# Tuning a minibinder against a single-stranded DNA-binding protein

A tryptophan, offering both a broad aromatic ring and a hydrogen-bond donor, sits among the strands that form the binding site on this target, a single-stranded DNA-binding protein from Bacteroidota. The binder is a helical minibinder of 90 residues.

Target sequence: MVNKITLVGRLGADPEVRTLESGAMVAKFGLATSENYRDRNGEWQEQTEWHDVVVWRSLAERAQEYLKKGSLVYLEGKLTHRKWQDKDGNPRKTTEVVGSYFRMLSSRQSNGGGGGNYFPNEEPAPTMSAPAPKAEASSSGDDTPTPPAGGDDDDLPF

Starting binder: SHLERYYRNRAYDAIAAAYAFFEEQEDPLAPKVMMLGSNAVFSKSMDEFREIMRELIKLVREGLKSGDVKDEKELRRILREFEENLKKLE

Structure prediction before any mutation:
Amino acid sequence: MVNKITLVGRLGADPEVRTLESGAMVAKFGLATSENYRDRNGEWQEQTEWHDVVVWRSLAERAQEYLKKGSLVYLEGKLTHRKWQDKDGNPRKTTEVVGSYFRMLSSRQSNGGGGGNYFPNEEPAPTMSAPAPKAEASSSGDDTPTPPAGGDDDDLPF
Amino acid sequence: SHLERYYRNRAYDAIAAAYAFFEEQEDPLAPKVMMLGSNAVFSKSMDEFREIMRELIKLVREGLKSGDVKDEKELRRILREFEENLKKLE
């Protein structure tokens, strides 16, 4: 059996990132995908679907470092559903994509002038060597504020 | 309150342990644990957090009943951490 989703879309806002006391990172962001269609009057319309994405660990670190509002990404993951009941007893369903891989996509339209440019697409380097030395991060281990809402644990609703 | 933050943060550590446990064993429950874990981390109220923690506990108990767990002792430890931290928050 297969559960796989593939998306090419743009972030609607900067990722929300948390670093847990164990050092584990988690990030959440929305991806918008759009497609055009003709309505019954023959006029072109655009339909946008929003996808809630969550990534953990190194993917979350990369999301914090490289992704921002408007970033265009290719993403792979698995579709997950949660059924629950709200306080009024109404059934609710939350759907999220648990991401397993993403890469940013560049826009050619941003390069307006200039002569022949070398495109920075490199073939993958051999991956079987020892891991690169990791740089020691000297940043504090405090919770990452939730952008763009701003605020820390003292300002949370609970 | 400092106590709520303390036990919530301990629950977050247990969530990270559960995620690592299921992912390392390539368990089919791993995506659901990851979703519920993120839902708990980003929850907007303590009521929502507690409800998600109950769902996580149920999921881990179901994993233990299946009998396919490669390290049952570790999974029972994770479950105990969930249960103890949730009890302190109720």

Binder helix 2 lies across the strands, meeting that tryptophan, W56, along with target V54, R82 and E96. Helix 1 reaches target L20 to S22, W56 and R57, while helix 3 touches target R82 and the terminal F158. Each design mutates the template, meaning the best binder so far, and is compared with it. All structures and outcomes here are computed predictions, and real binding may differ.

## 1. E23Q and K32N

Together, E23Q in helix 1 and K32N in helix 2 are predicted to be neutral. The binder gives up a salt bridge from E23 to target R57 and a hydrogen bond from K32 to the backbone of target H81. Neither seems essential, perhaps because water competes well for such polar groups. The starting design remains the template.

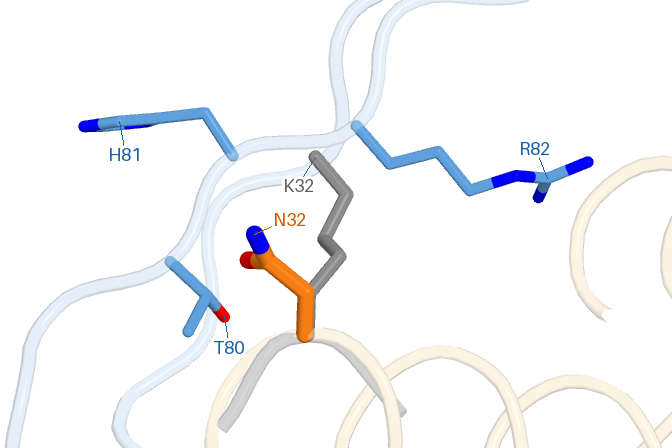
K32N near target T80, H81 and R82, with the old side chain in gray, the new one in orange and target residues in blue. In every panel, a dashed line is a polar contact in that particular model; the text goes by what most predictions agree on, which may be fewer bonds.

## 2. M35I

M35I, in helix 2, ranks lower. Methionine stretches along target T80 to R82 and T94 to E96. The shorter, branched isoleucine keeps T80 and E96 but otherwise turns to target V54 and V98, and the hydrogen bond from binder N39 to target E96 disappears. Isoleucine may lack the reach and flexibility this spot suits.

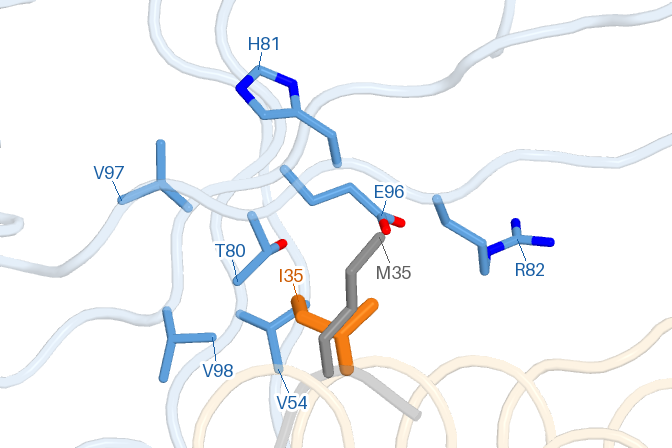
M35I with target V54, T80, R82, E96 and V98.

## 3. Y12L and K32Q

The pairing of Y12L in helix 1 with K32Q in helix 2 is predicted to improve binding. Leucine keeps tyrosine's contact with target L20, a natural aliphatic partner, while Q32 loses the bond to target H81 and only grazes the surface. Elsewhere, binder R8 gains a hydrogen bond to the backbone of target F158, and binder M34 reaches target V54 and V55. Neither mutation can be credited alone, and both enter the template.

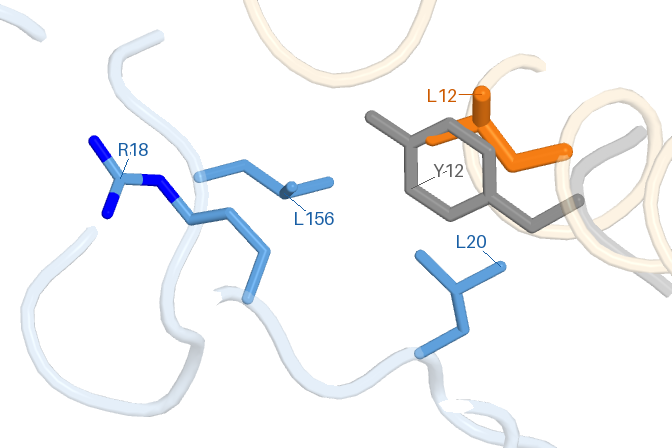
Y12L with target R18, L20 and L156.

## 4. L36Y and F49N

Combining L36Y in helix 2 with F49N in helix 3 is predicted to be deleterious. Tyrosine rests against target R82 as leucine does, but the small, polar N49 loses phenylalanine's contact with target F158, which also parts from binder M46. Loss of this hydrophobic cluster is a plausible cause, though L36Y may contribute.

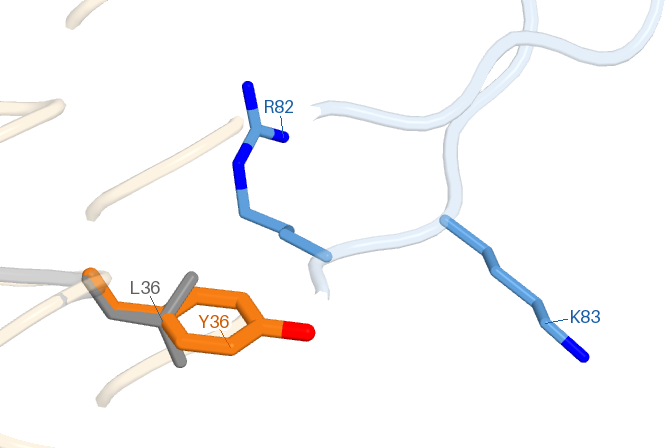
L36Y beside target R82 and K83.

## 5. N9Y

N9Y, in helix 1, is predicted to destabilize the complex. Asparagine donates a hydrogen bond to target E21. Tyrosine touches E21 and target L156 but makes no such bond, and binder V41 and F49 lose target L20 and F158, respectively. The larger ring appears to be a poor exchange for a well-placed amide.

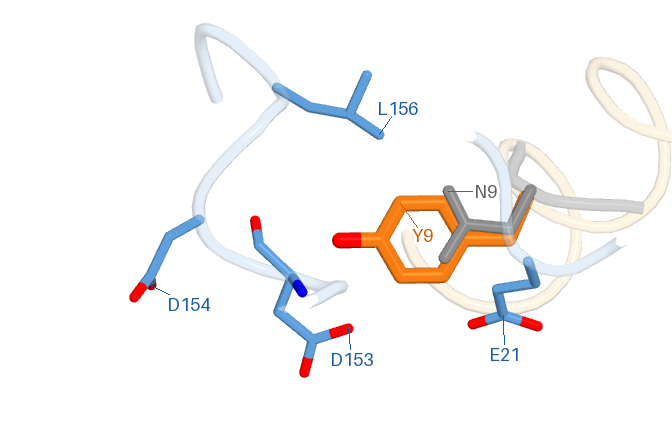
N9Y with target E21, D153, D154 and L156.

## 6. D13E

The helix 1 mutation D13E is predicted to be harmless. Both acids form hydrogen bonds to target S22, and both sit near the like charge of target E21. The longer glutamate adds a bond to the E21 backbone, but hydrophobic contacts with target V54 and L20 are lost elsewhere. Gains and losses may cancel, and the template keeps D13.

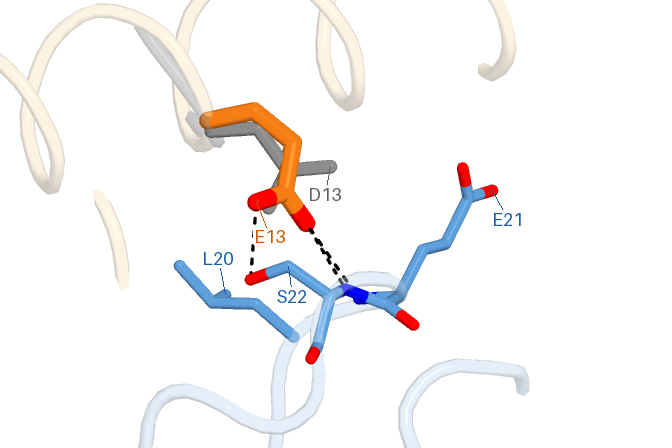
D13E alongside target L20, E21 and S22.

## 7. N9L

With N9L, the design ranks lower. Leucine is close to asparagine in size and still touches target E21, but its side chain cannot form a hydrogen bond. The binder shifts on the target, and its R8 loses the bond to target F158. Taken with N9Y, this suggests that position 9 contributes through its polar link to E21.

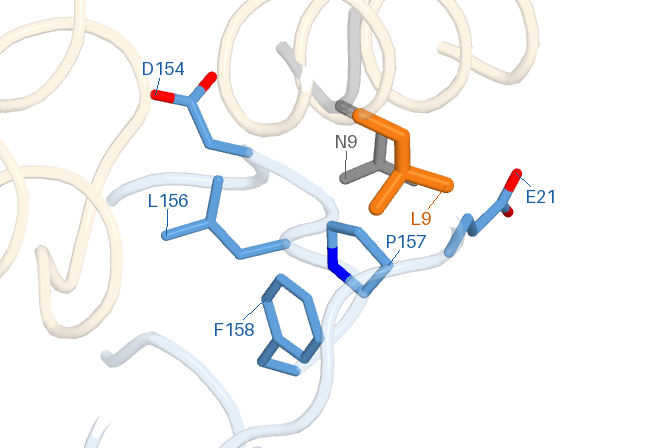
N9L with target E21, D154, L156 and F158.

## 8. L75T

L75T, in helix 4, is predicted to be beneficial. Neither leucine nor the smaller, more polar threonine makes lasting contact with the target. Binder A16 newly meets target W56, but the contacts do not really explain the gain. T75 joins the template.

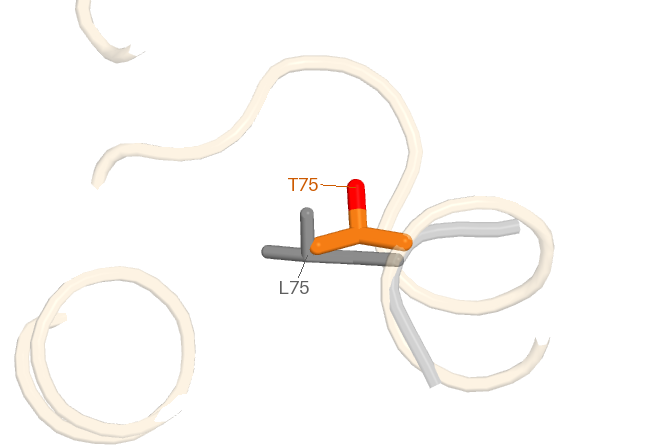
L75T, with no target residue near enough to be drawn.

## 9. P31H and M35E

Introducing P31H and M35E into helix 2 is predicted to impair binding severely. Histidine retains proline's contact with target K78. Glutamate keeps target T80 but loses R82 and E96, and binder N39 no longer bonds to E96. Repulsion between E35 and target E96 is a reasonable suspect, although replacing the rigid proline could also matter.

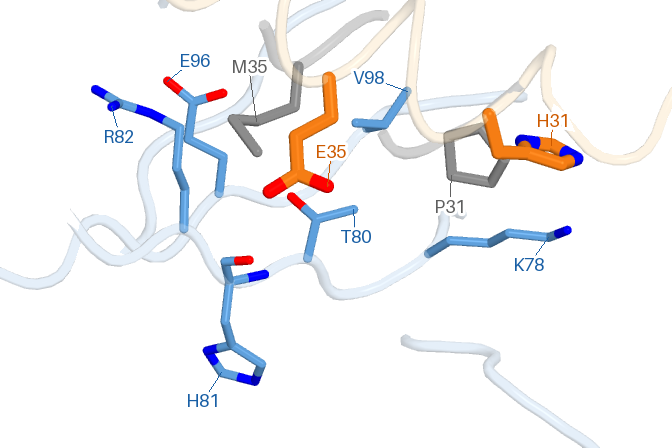
M35E and P31H with target K78, T80, R82 and E96.

## 10. M34F

M34F, in helix 2, ranks far lower. Phenylalanine touches the same target residues as methionine: V54, V55, W56 and V98. However, the hydrogen bond from the binder backbone at position 34 to W56 is lost, as are the contact of binder Y19 with W56 and the bond from binder N39 to target E96. The rigid ring may prop the helix away from the strands.

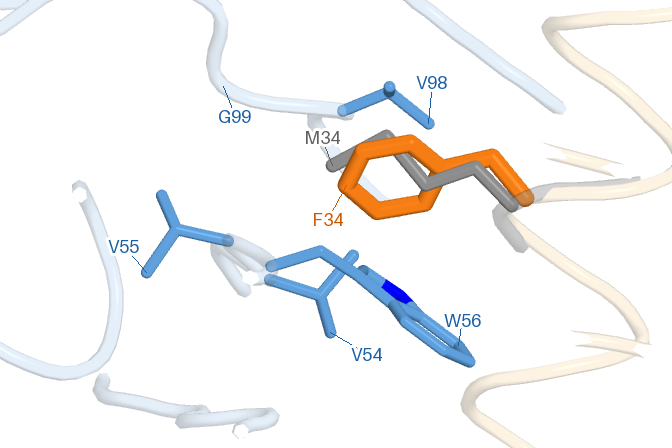
M34F among target V54, V55, W56 and V98.

## 11. L36F and F42V

The helix 2 pair L36F and F42V is predicted to be very harmful. This binder cannot be placed reliably on the target, so its contacts are unknown. In the template, L36 meets target R82, while F42 covers target V26 and the long side chains of E16, R18 and K28. Valine is probably too small to span that patch, but its effect cannot be separated from that of L36F.

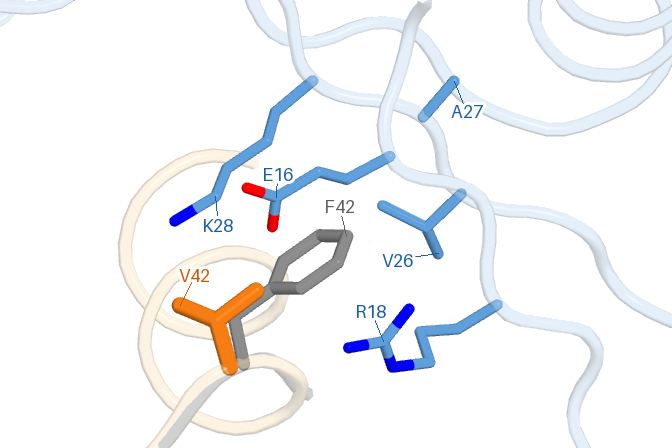
F42V, with the variant overlaid on the earlier design's pose, near target E16, R18, V26 and K28.

## 12. M34A and M35F

Making M34A and M35F together leaves the ranking about the same. Alanine keeps the backbone bond to target W56, though its side chain reaches only target V98. Phenylalanine adds target H81 and T94 to methionine's contacts. Binder Q32 gains a bond to the H81 backbone, while binder N39 loses its bond to target E96. One mutation may be offsetting the other, and neither is carried forward.

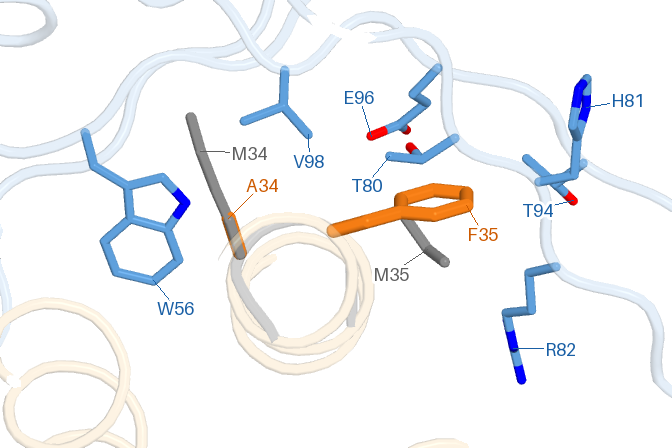
M35F and M34A with target W56, T80, R82, E96 and V98.

## 13. M35Y

On its own, M35Y is predicted to destabilize the complex greatly. Tyrosine keeps methionine's partners, adds target H81 and bonds to the backbone of target T94. Yet binder N39 loses its bond to target E96, and binder A16 leaves target W56. A ring here may be hard to accommodate while M34 remains bulky, though the hydroxyl could also explain the difference from design 12.

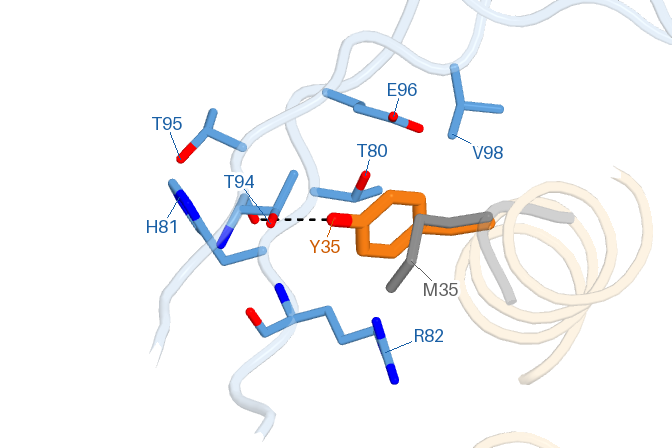
M35Y with target T80, H81, R82, T94 and E96.

## 14. N39K

N39K, in helix 2, is predicted to be neutral. Asparagine's hydrogen bond to target E96 becomes a salt bridge from lysine. Either residue seems an adequate partner for the acid, with the added charge perhaps offset by the cost of ordering a long side chain. N39 stays in the template.

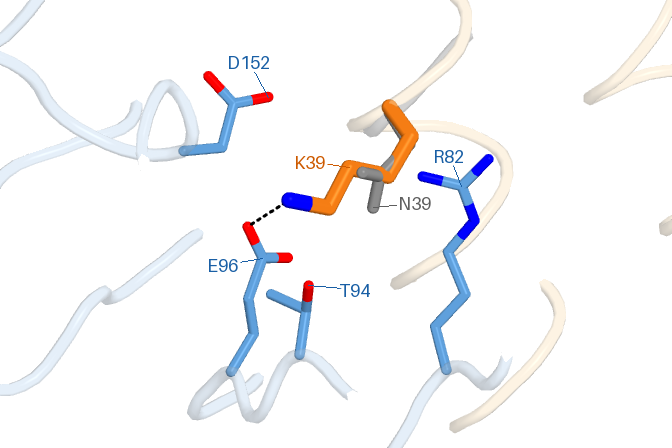
N39K with target R82, T94, E96 and D152.

## 15. M34G

M34G is predicted to stabilize the complex. Glycine gives up methionine's side-chain contacts with target V54, V55, W56 and V98, yet keeps the backbone hydrogen bond to W56. Binder Q32 now bonds to the backbone of target H81, and binder A20 replaces Y19 against target R57. Glycine usually costs helix stability, but here it may let the helix settle closer, consistent with the poor showing of phenylalanine. G34 enters the template.

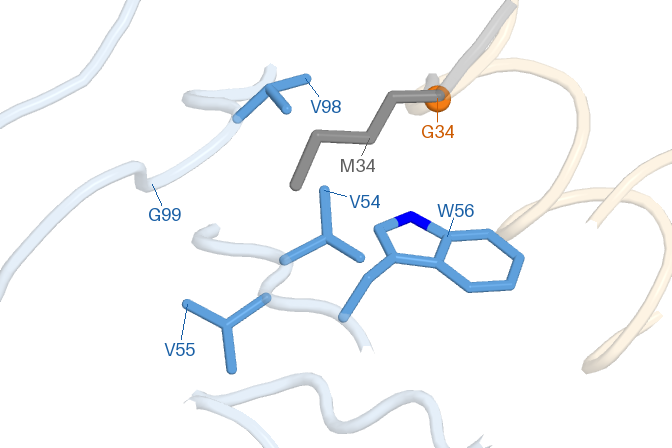
M34G among target V54, V55, W56 and V98.

## 16. S45V

S45V, in the loop between helices 2 and 3, ranks far lower. Serine only brushes target F158, and the variant has no dependable modelled placement, so contacts cannot explain the drop. Serine often caps the start of a helix, and valine may remove such support from the binder's own fold.

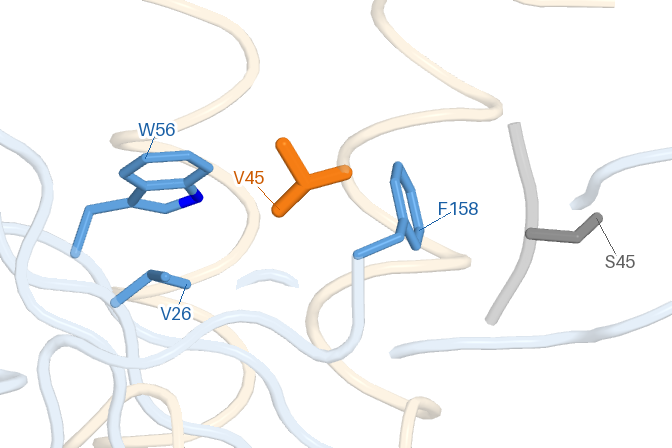
S45V, with the variant overlaid on the earlier design's pose, near target V26, W56 and F158.

## 17. M46Y

In helix 3, M46Y is predicted to make little difference. Tyrosine lies against target F158 as methionine does, and binder R8 regains its bond to the F158 backbone. Either side chain appears to offer enough nonpolar surface. The template keeps M46.

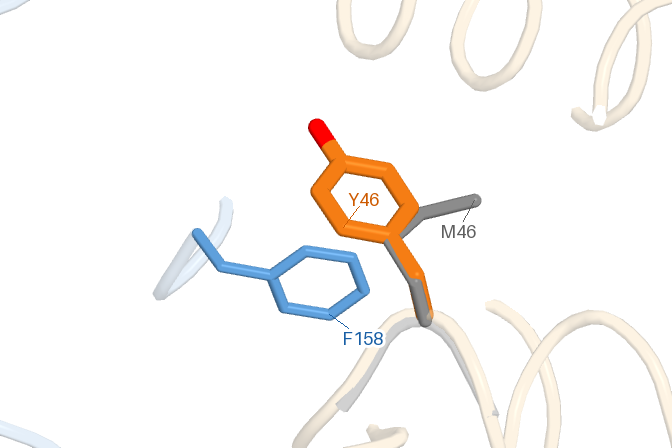
M46Y beside target F158, with the old binder overlaid on the new pose.

## The final design

Design 15 is the best overall. It carries Y12L, K32Q, M34G and L75T, ranks far higher than the start and has a confidently predicted interface.

Final binder: SHLERYYRNRALDAIAAAYAFFEEQEDPLAPQVGMLGSNAVFSKSMDEFREIMRELIKLVREGLKSGDVKDEKETRRILREFEENLKKLE

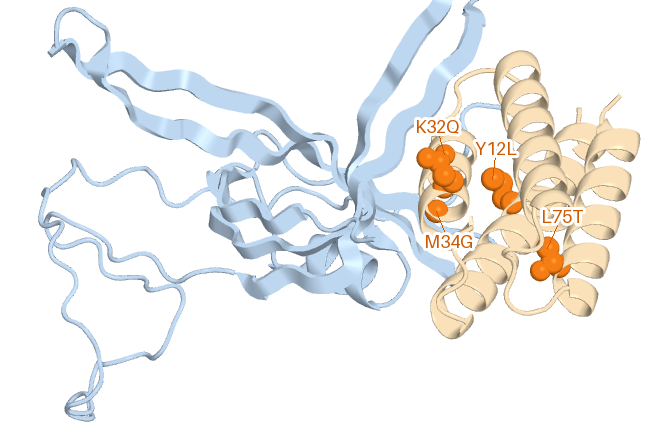
The final complex, with the target in pale blue, the binder in pale orange and side chains that differ from the start as orange spheres.

## What this target wants from a binder

The predictions favor a helix 2 that fits closely against the target's strands. Binder position 34 does best as glycine, with its backbone bonded to target W56. Beside it, a flexible methionine at 35 suits target T80, R82 and E96, and either asparagine or lysine at 39 can partner E96. Binder F42 covers the patch around target V26 and looks worth keeping, although it is only changed as part of a pair.

On helix 1, the predictions favor asparagine at 9 for target E21 and accept either acid at 13 for target S22. Leucine at 12, facing target L20, is favored together with glutamine at 32. Target F158 accepts methionine or tyrosine at binder position 46. Serine at 45 and threonine at 75 are preferred despite little or no direct contact.

The changes to avoid are a bulky ring at 34, isoleucine or tyrosine alone at 35, leucine or tyrosine at 9, and valine at 45. An acid at 35 and a small polar residue at 49 are also suspect, on the evidence of paired mutations. Across these predictions, added contact area is a poor guide when it comes at the expense of the hydrogen bonds to target W56, E21 or E96.